The target, a putative Fis-like DNA-binding protein from Gammaproteobacteria: MSIHNPDPPVDLLPATPLRDHVYETLRIYFHNLGGQAPSNLYDLVQREVEPPLLEIVMQFTRGNQTKAAAILGLNRGTLRKKLRQYGLS

The starting 80-residue minibinder: SERDERLRREFERAMKRFMREAEASKTADEARRAYDRFDRRFRRIVDRAPPEVALELEILKIAAALLRRLLVPPYEKRNA

Structure prediction before any mutation:
């Protein structure tokens, strides 16, 4: 009786690091853009990425700013300032 | 672990599918619906993940959220 393994190895794509996902996001954005280049993209990206990053880490640490700052590689004063800036404190 | 790696691969497939659907989208609503399908797949993956894997994947999900934001402008309150 021939037995097929029902759990075959998946043709694995290499794990995609965050930087490659961000690159692909921006590639798709420019592909879909209707011709005119944006003038504030750096600030737009920063304002879209920083708040959810801060929120996710703050949730993980249950609001412990000292632990969150250590995870983020920021000093605590800088983290506190960013949280205020984005209305997350 | 092998299970953790399987969850990461499930995430990568969901992300890749979202990126293709978003790239093919011609309207904000199409891109929004593509993201909503991705988000449902993402939640099923994260619900099965240990906390450190879930954190890793939430961070990676930021790229998908960024694409959604770029292709789907924030819902504006129309001045009625």
């Amino acid at each position: 009786m021939s037995i097929h393994n029902p759990d075959p190895p998946v043709d694995l794509l290499p794990a995609t690091p965050l930087r490659d996902h961000v690159y692909e996001t921006l590639r798709i954005y420019f592909h879909n853009l209707g011709g005119q280049a944006p003038s504030n993209l750096y600030d737009l990206v920063q304002r879209e990425v920083e708040p959810p990053l801060l929120e996710i880490v703050m949730q993980f640490t249950r609001g412990n700013q000292t632990k969150a700052a250590a995870i983020l590689g920021l000093n605590r004063g800088t983290l506190r300032k960013k949280l205020r800036q984005y209305g997350l404190s | 672990s092998e299970r953790d790696e399987r969850l990461r691969r499930e995430f990568e497939r969901a992300m890749k599918r979202f990126m293709r659907e978003a790239e093919a989208s011609k309207t904000a609503d199409e891109a929004r619906r593509a993201y909503d399908r991705f988000d449902r797949r993402f939640r099923r993956i994260v619900d099965r993940a240990p906390p450190e894997v879930a954190l890793e994947l939430e961070i990676l999900k930021i790229a998908a959220a960024l694409l959604r934001r770029l292709l789907v402008p924030p819902y504006e309150k129309r001045n009625a």

The site was largely helical, with the target's hydrophobic Ile28, Val49, Leu53 and Ile56 alongside polar His21, Thr25 and Glu48. The binder approached with its helices 1 and 3. Every structure and binding outcome here came from computation rather than experiment. Each variant was compared with the template, the best design so far.

## Met19Tyr and Pro73Lys

Against the starting template, Met19Tyr with Pro73Lys was predicted to make a far better binder. In helix 1, Met19 had rested on the target's Glu24 and Ile28. Tyrosine, offering both a ring and a hydroxyl, kept those contacts, packed against the target's His21 and hydrogen-bonded to it, backbone included. Neither residue at helix 3 position 73 made steady contact, so tyrosine was the likelier contributor. Both swaps entered the template.

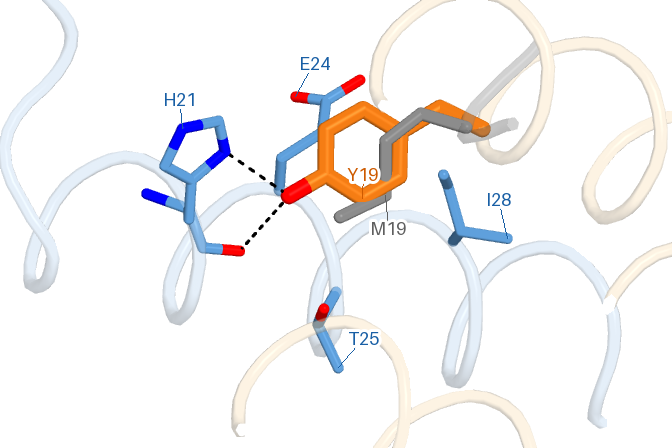
Met19Tyr, with the old side chain gray, the new one orange, and the target's His21, Glu24, Thr25 and Ile28 blue. Throughout, dashed lines are the polar contacts of just the one model drawn; the text goes by what most predictions agree on, which may be fewer bonds.

## Lys16Glu and Arg69Gln

Modeled together, Lys16Glu and Arg69Gln appeared to leave binding about the same. Helix 1 position 16 had no steady contact either way. In helix 3, neutral Gln69 still lay against the target's Glu48 but lost arginine's salt bridge, suggesting that this charge pair was dispensable. The template stayed.

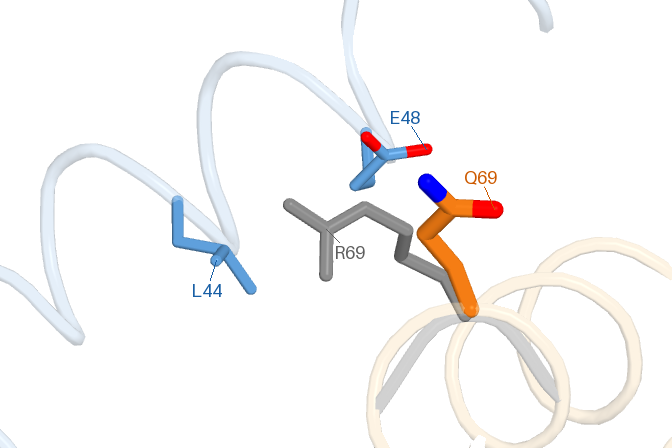
Arg69Gln beside the target's Leu44 and Glu48.

## Pro51Leu and Tyr75Glu

The Pro51Leu and Tyr75Glu variant was expected to bind less strongly. In helix 3, Pro51 had only brushed the target's Phe60, and Tyr75 its Ser39. Neither replacement made steady contact, but such marginal losses hardly explained the result. Both were dropped.

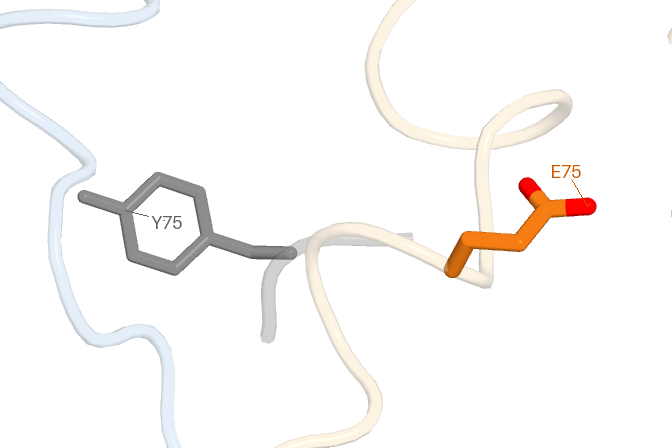
Tyr75Glu, with the old binder overlaid on the new pose and no target residue near enough to draw.

## Glu12Ile and Leu67Phe

Engineered into the template, Glu12Ile and Leu67Phe greatly loosened predicted binding, leaving no reliable pose. In helix 1, Glu12 had hydrogen-bonded to the target's Thr16 and His21, which an isoleucine side chain cannot do. In helix 3, Leu67 had fitted against the target's Thr25 and Ile28, where a ring may have been too bulky. Neither was kept.

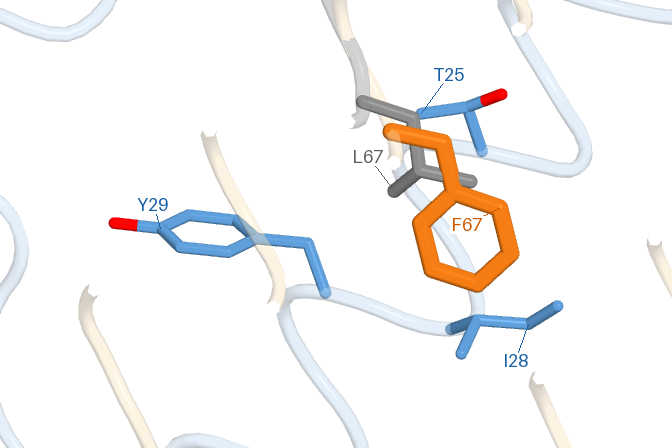
Leu67Phe near the target's Thr25, Ile28 and Tyr29.

## Glu12Arg and Glu58Phe

Glu12Arg with Glu58Phe was predicted to make a far poorer binder, and its placement was uncertain. Arginine put a positive hydrogen-bond donor in place of the acceptor facing the target's Thr16 and His21. Phenylalanine added bulk in helix 3, where Glu58 had leaned on the target's Ile56. Either could have been responsible, and both were discarded.

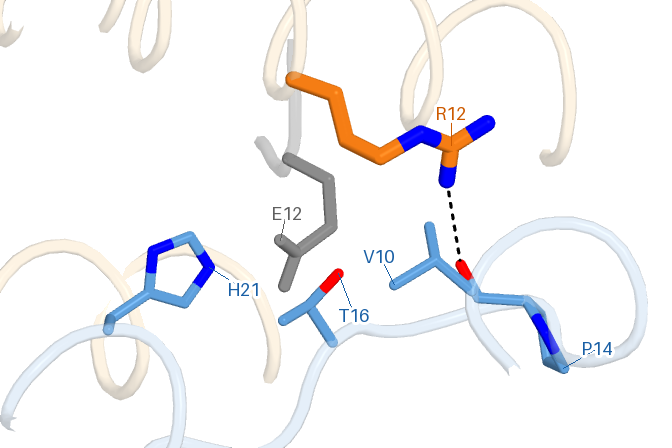
Glu12Arg near the target's Val10, Pro14, Thr16 and His21.

## Glu58Asp and Leu71Ile

In the model, Glu58Asp and Leu71Ile appeared to impair binding severely, with no trustworthy pose. Both helix 3 swaps were conservative. Still, the shorter aspartate may not have reached the target's Ile56, and isoleucine moved the branch point of a side chain that had rested on the target's Asn32. The template stayed.

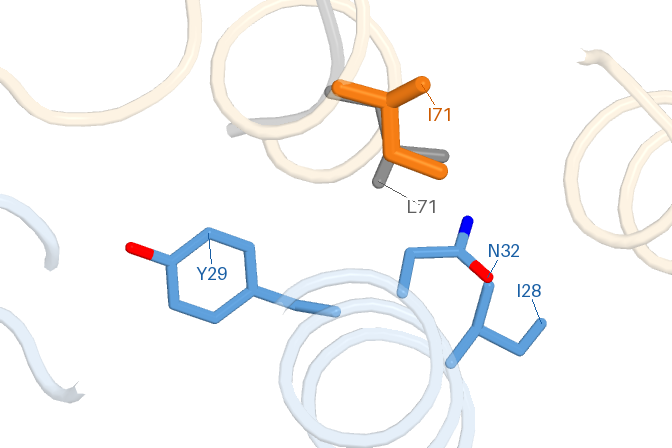
Leu71Ile near the target's Ile28, Tyr29 and Asn32.

## Met15Asn and Leu70Phe

The Met15Asn and Leu70Phe variant was expected to bind far less strongly and could not be placed with confidence. Met15 in helix 1 had covered the target's His21, and Leu70 in helix 3 its Tyr29 and Leu44. Asparagine offered less nonpolar surface, while phenylalanine perhaps needed too much room. Neither was retained.

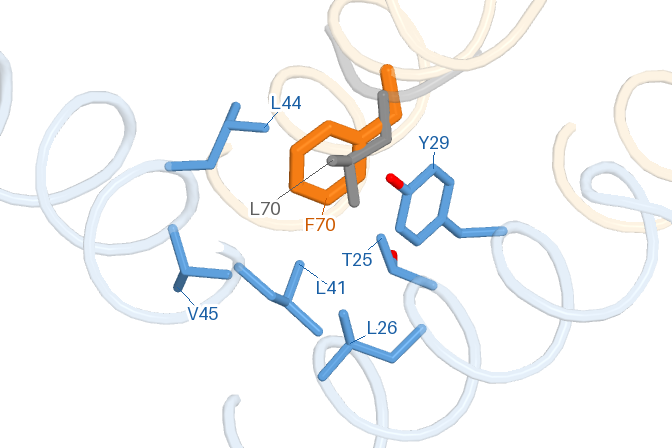
Leu70Phe among the target's Thr25, Tyr29, Leu41, Leu44 and Val45.

## Ala22Arg and Leu71Gln

Introducing Ala22Arg and Leu71Gln sharply loosened predicted binding and left the pose unresolved. Ala22 in helix 1 had grazed the target's Ile28 and Asn32, so arginine may have crowded that spot. In helix 3, polar glutamine may have fitted the same Asn32 less well than leucine. Both were dropped.

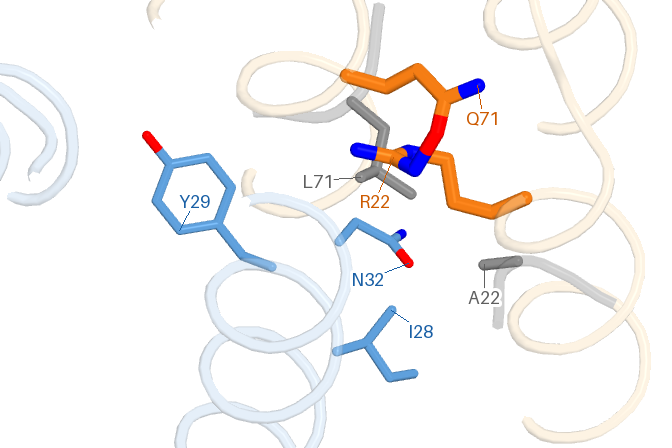
Leu71Gln and Ala22Arg near the target's Ile28, Tyr29 and Asn32.

## Leu55Phe and Lys77Ala

Against the template, Leu55Phe with Lys77Ala was predicted to make a better binder. In helix 3, Leu55 had packed against the target's Ile56 and Phe60. The broader phenylalanine also reached Val57, plausibly covering that hydrophobic patch more fully. Position 77, in the same helix, merely traded a glancing contact with the target's Gln36 for one with its Leu44. Both were carried forward.

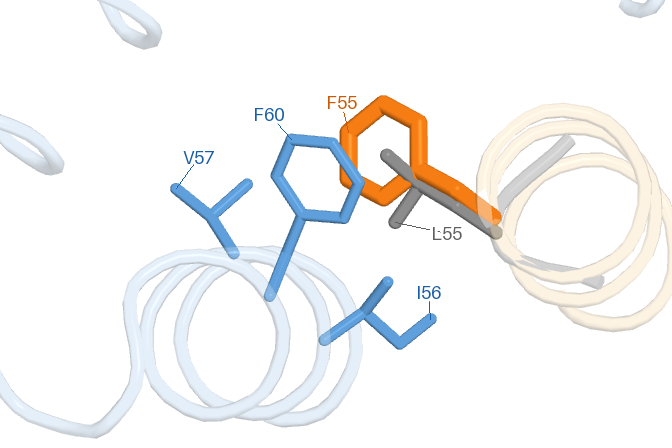
Leu55Phe against the target's Ile56, Val57 and Phe60.

## Glu2Lys and Arg8Tyr

Modeled in helix 1, Glu2Lys and Arg8Tyr appeared to leave binding essentially unaffected. Neither original residue had steady contact, nor did Lys2. Tyr8 settled against Ala15 in a target loop, perhaps too peripheral a contact to matter. The template stayed.

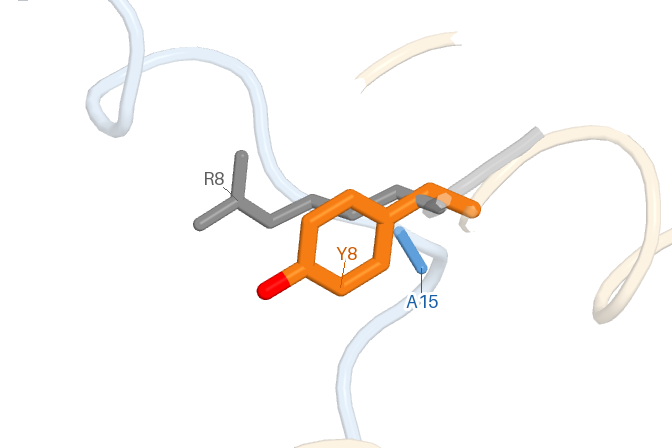
Arg8Tyr beside the target's Ala15.

## Pro74Ala

The Pro74Ala variant was expected to bind more strongly. Pro74 in helix 3 had made no steady contact, whereas Ala74 formed a backbone hydrogen bond with the target's Gln36. The binder's Ala22 and Glu23 also gained backbone hydrogen bonds with the target's Asn32, and its Leu67 reached the target's Tyr29. Proline is rigid and lacks an amide hydrogen, so removing it probably let this region seat better. This became the template.

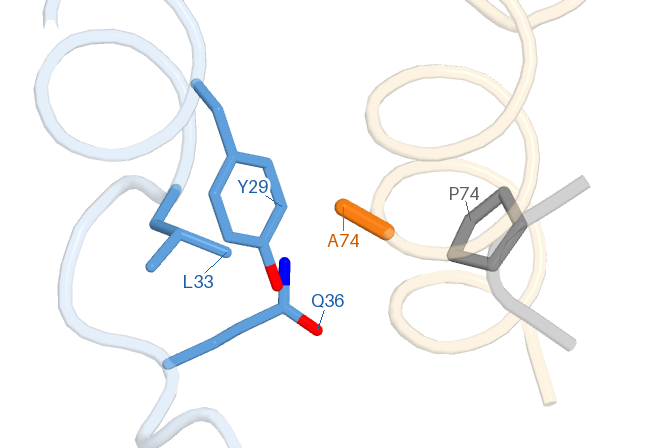
Pro74Ala near the target's Tyr29, Leu33 and Gln36.

## Ile62Val and Tyr75Leu

Built into helix 3, Ile62Val and Tyr75Leu greatly loosened predicted binding. The smaller valine kept the target's Val49 and Pro52 but lost Leu53 and Ile56. Leucine could not reproduce the hydrogen bond that Tyr75 now made to the target's Asn32. The backbone bonds from binder positions 22 and 23 to Asn32 also vanished, so both lost packing and lost polar contacts may have mattered. Neither swap was kept.

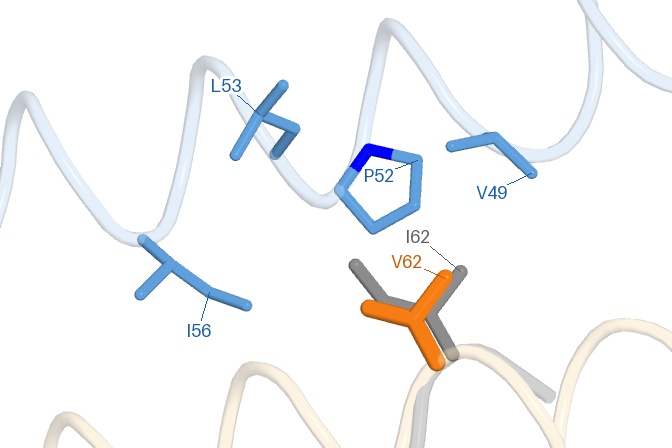
Ile62Val facing the target's Val49, Pro52, Leu53 and Ile56.

## Glu23Arg and Leu67Val

Glu23Arg with Leu67Val was predicted to make a poorer binder. In helix 1, arginine gave up glutamate's salt bridge with the target's Arg27, though it packed against and hydrogen-bonded to the target's His31. In helix 3, the shorter Val67 kept the target's Thr25 and Ile28 but lost Tyr29. The losses apparently outweighed the gain, and the template stayed.

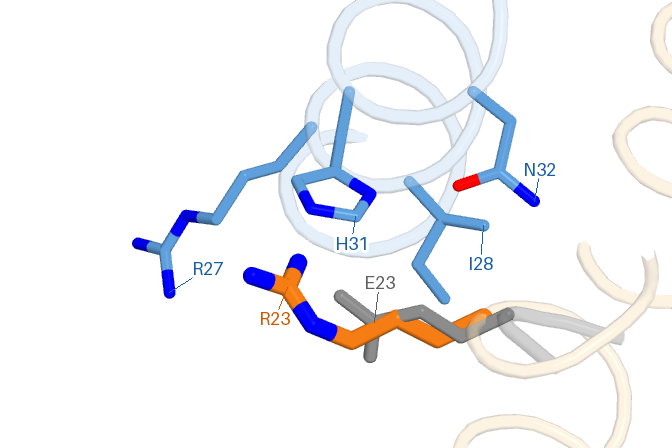
Glu23Arg near the target's Arg27, Ile28, His31 and Asn32.

## Leu67Thr and Leu70Ile

Modeled in helix 3, Leu67Thr and Leu70Ile appeared to impair binding. Thr67 hydrogen-bonded to the target's Thr25 but lost Ile28 and Tyr29, seemingly a poor trade for hydrophobic packing. Ile70 retained leucine's partners, the target's Tyr29 and Leu44, while the binder's Ala63 slipped off the target's Val22. Both swaps were dropped.

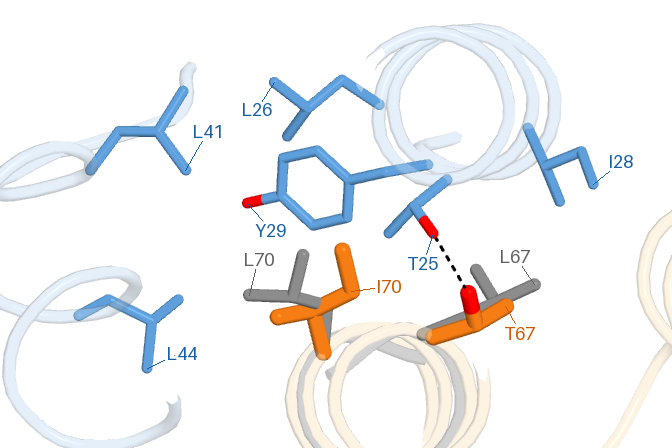
Leu70Ile and Leu67Thr near the target's Thr25, Ile28, Tyr29 and Leu44.

## Leu70Gln and Lys73His

The Leu70Gln and Lys73His variant was expected to bind far less strongly. In helix 3, Gln70 still met the target's Tyr29 and Leu44, but brought a polar amide to a hydrophobic surface. His73 lost the contact that Lys73 had by then acquired with that Leu44. The binder's Ala63 and Leu66 also lost the target's Thr25, suggesting a shifted helix. Neither swap was retained.

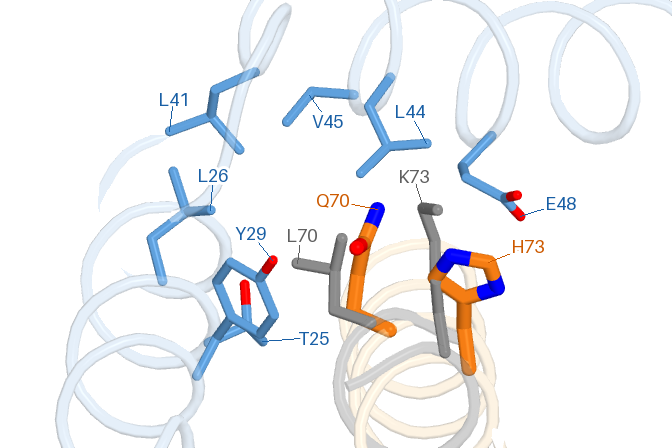
Leu70Gln and Lys73His near the target's Tyr29, Leu44 and Glu48.

## Leu60Pro

Engineered into helix 3, Leu60Pro sharply loosened predicted binding. Leucine had packed against the target's Leu18, whereas proline only skimmed Leu18 and His21. The binder's Phe55 also lost the target's Val57, and its Ile62 lost the target's Leu53 and Ile56. Proline interrupts helical hydrogen bonding, so distortion probably spread the damage. The template stayed.

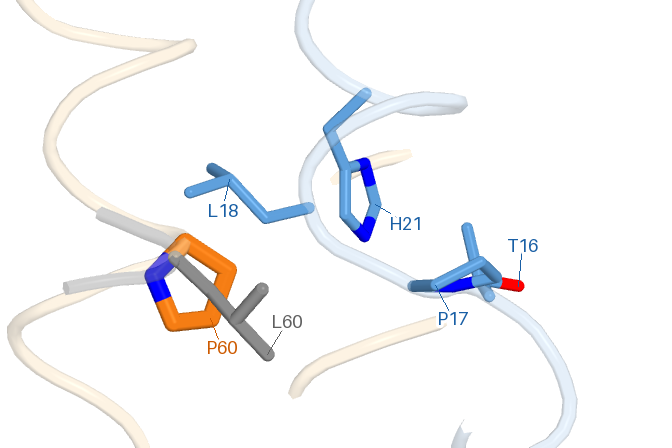
Leu60Pro near the target's Thr16, Pro17, Leu18 and His21.

## Arg8Ile and Ile62Arg

Arg8Ile with Ile62Arg was predicted to make a far poorer binder. Ile8 in helix 1 gained packing on the target's Leu13, Pro14 and Ala15. Arg62 in helix 3 formed a salt bridge with the target's Glu48 and kept Pro52, but abandoned Val49, Leu53 and Ile56. The binder's Phe55 also lost the target's Val57 and Phe60. Placing a charge at this hydrophobic patch was the likelier cause. Both swaps were discarded.

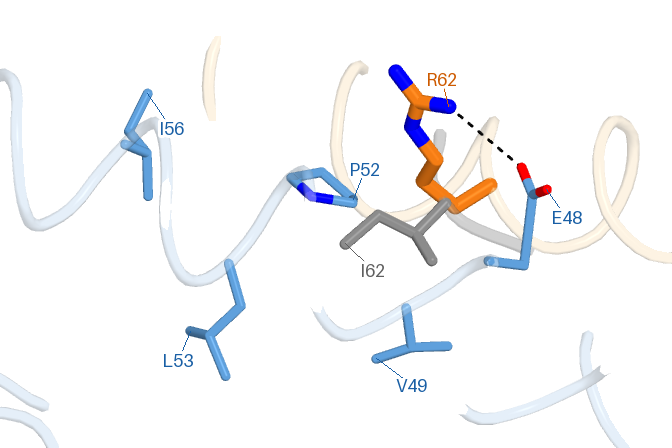
Ile62Arg near the target's Glu48, Val49, Pro52, Leu53 and Ile56.

## The overall best design

The best design carried Met19Tyr, Leu55Phe, Pro73Lys, Pro74Ala and Lys77Ala: SERDERLRREFERAMKRFYREAEASKTADEARRAYDRFDRRFRRIVDRAPPEVAFELEILKIAAALLRRLLVKAYEARNA

It was predicted to bind far better than the start, with a confidently modeled interface.

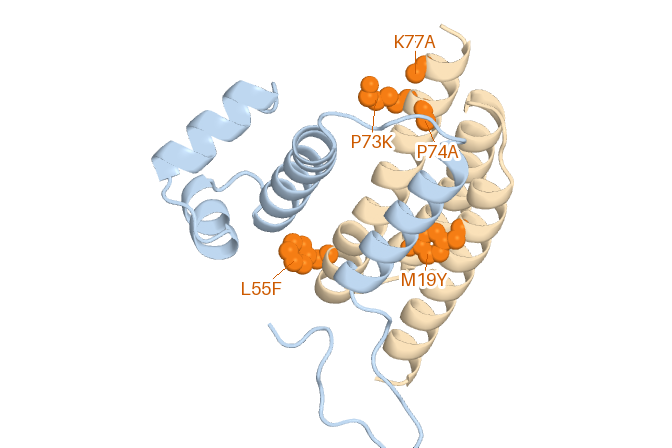
The final complex, with the target pale blue, the binder pale orange and the changed side chains as orange spheres.

The predictions favored hydrophobic packing along binder helix 3: Phe55 and Ile62 over the target's Val49 to Phe60 stretch, Leu60 on its Leu18, and Leu67 and Leu70 around its Tyr29. Around this core they favored specific polar partners: the binder's Glu12 and Tyr19 for the target's His21, Glu23 for its Arg27, and Tyr75 for its Asn32. Alanine at binder position 74 allowed a backbone bond to the target's Gln36.

They argued against proline at binder positions 60 and 74, smaller or charged residues at 62, and replacing leucine at 67, 70 or 71. New polar or peripheral contacts did not rescue variants that lost core packing. Only Pro74Ala and Leu60Pro were tested alone, so the other preferences remained inferences from paired swaps and modeled contacts.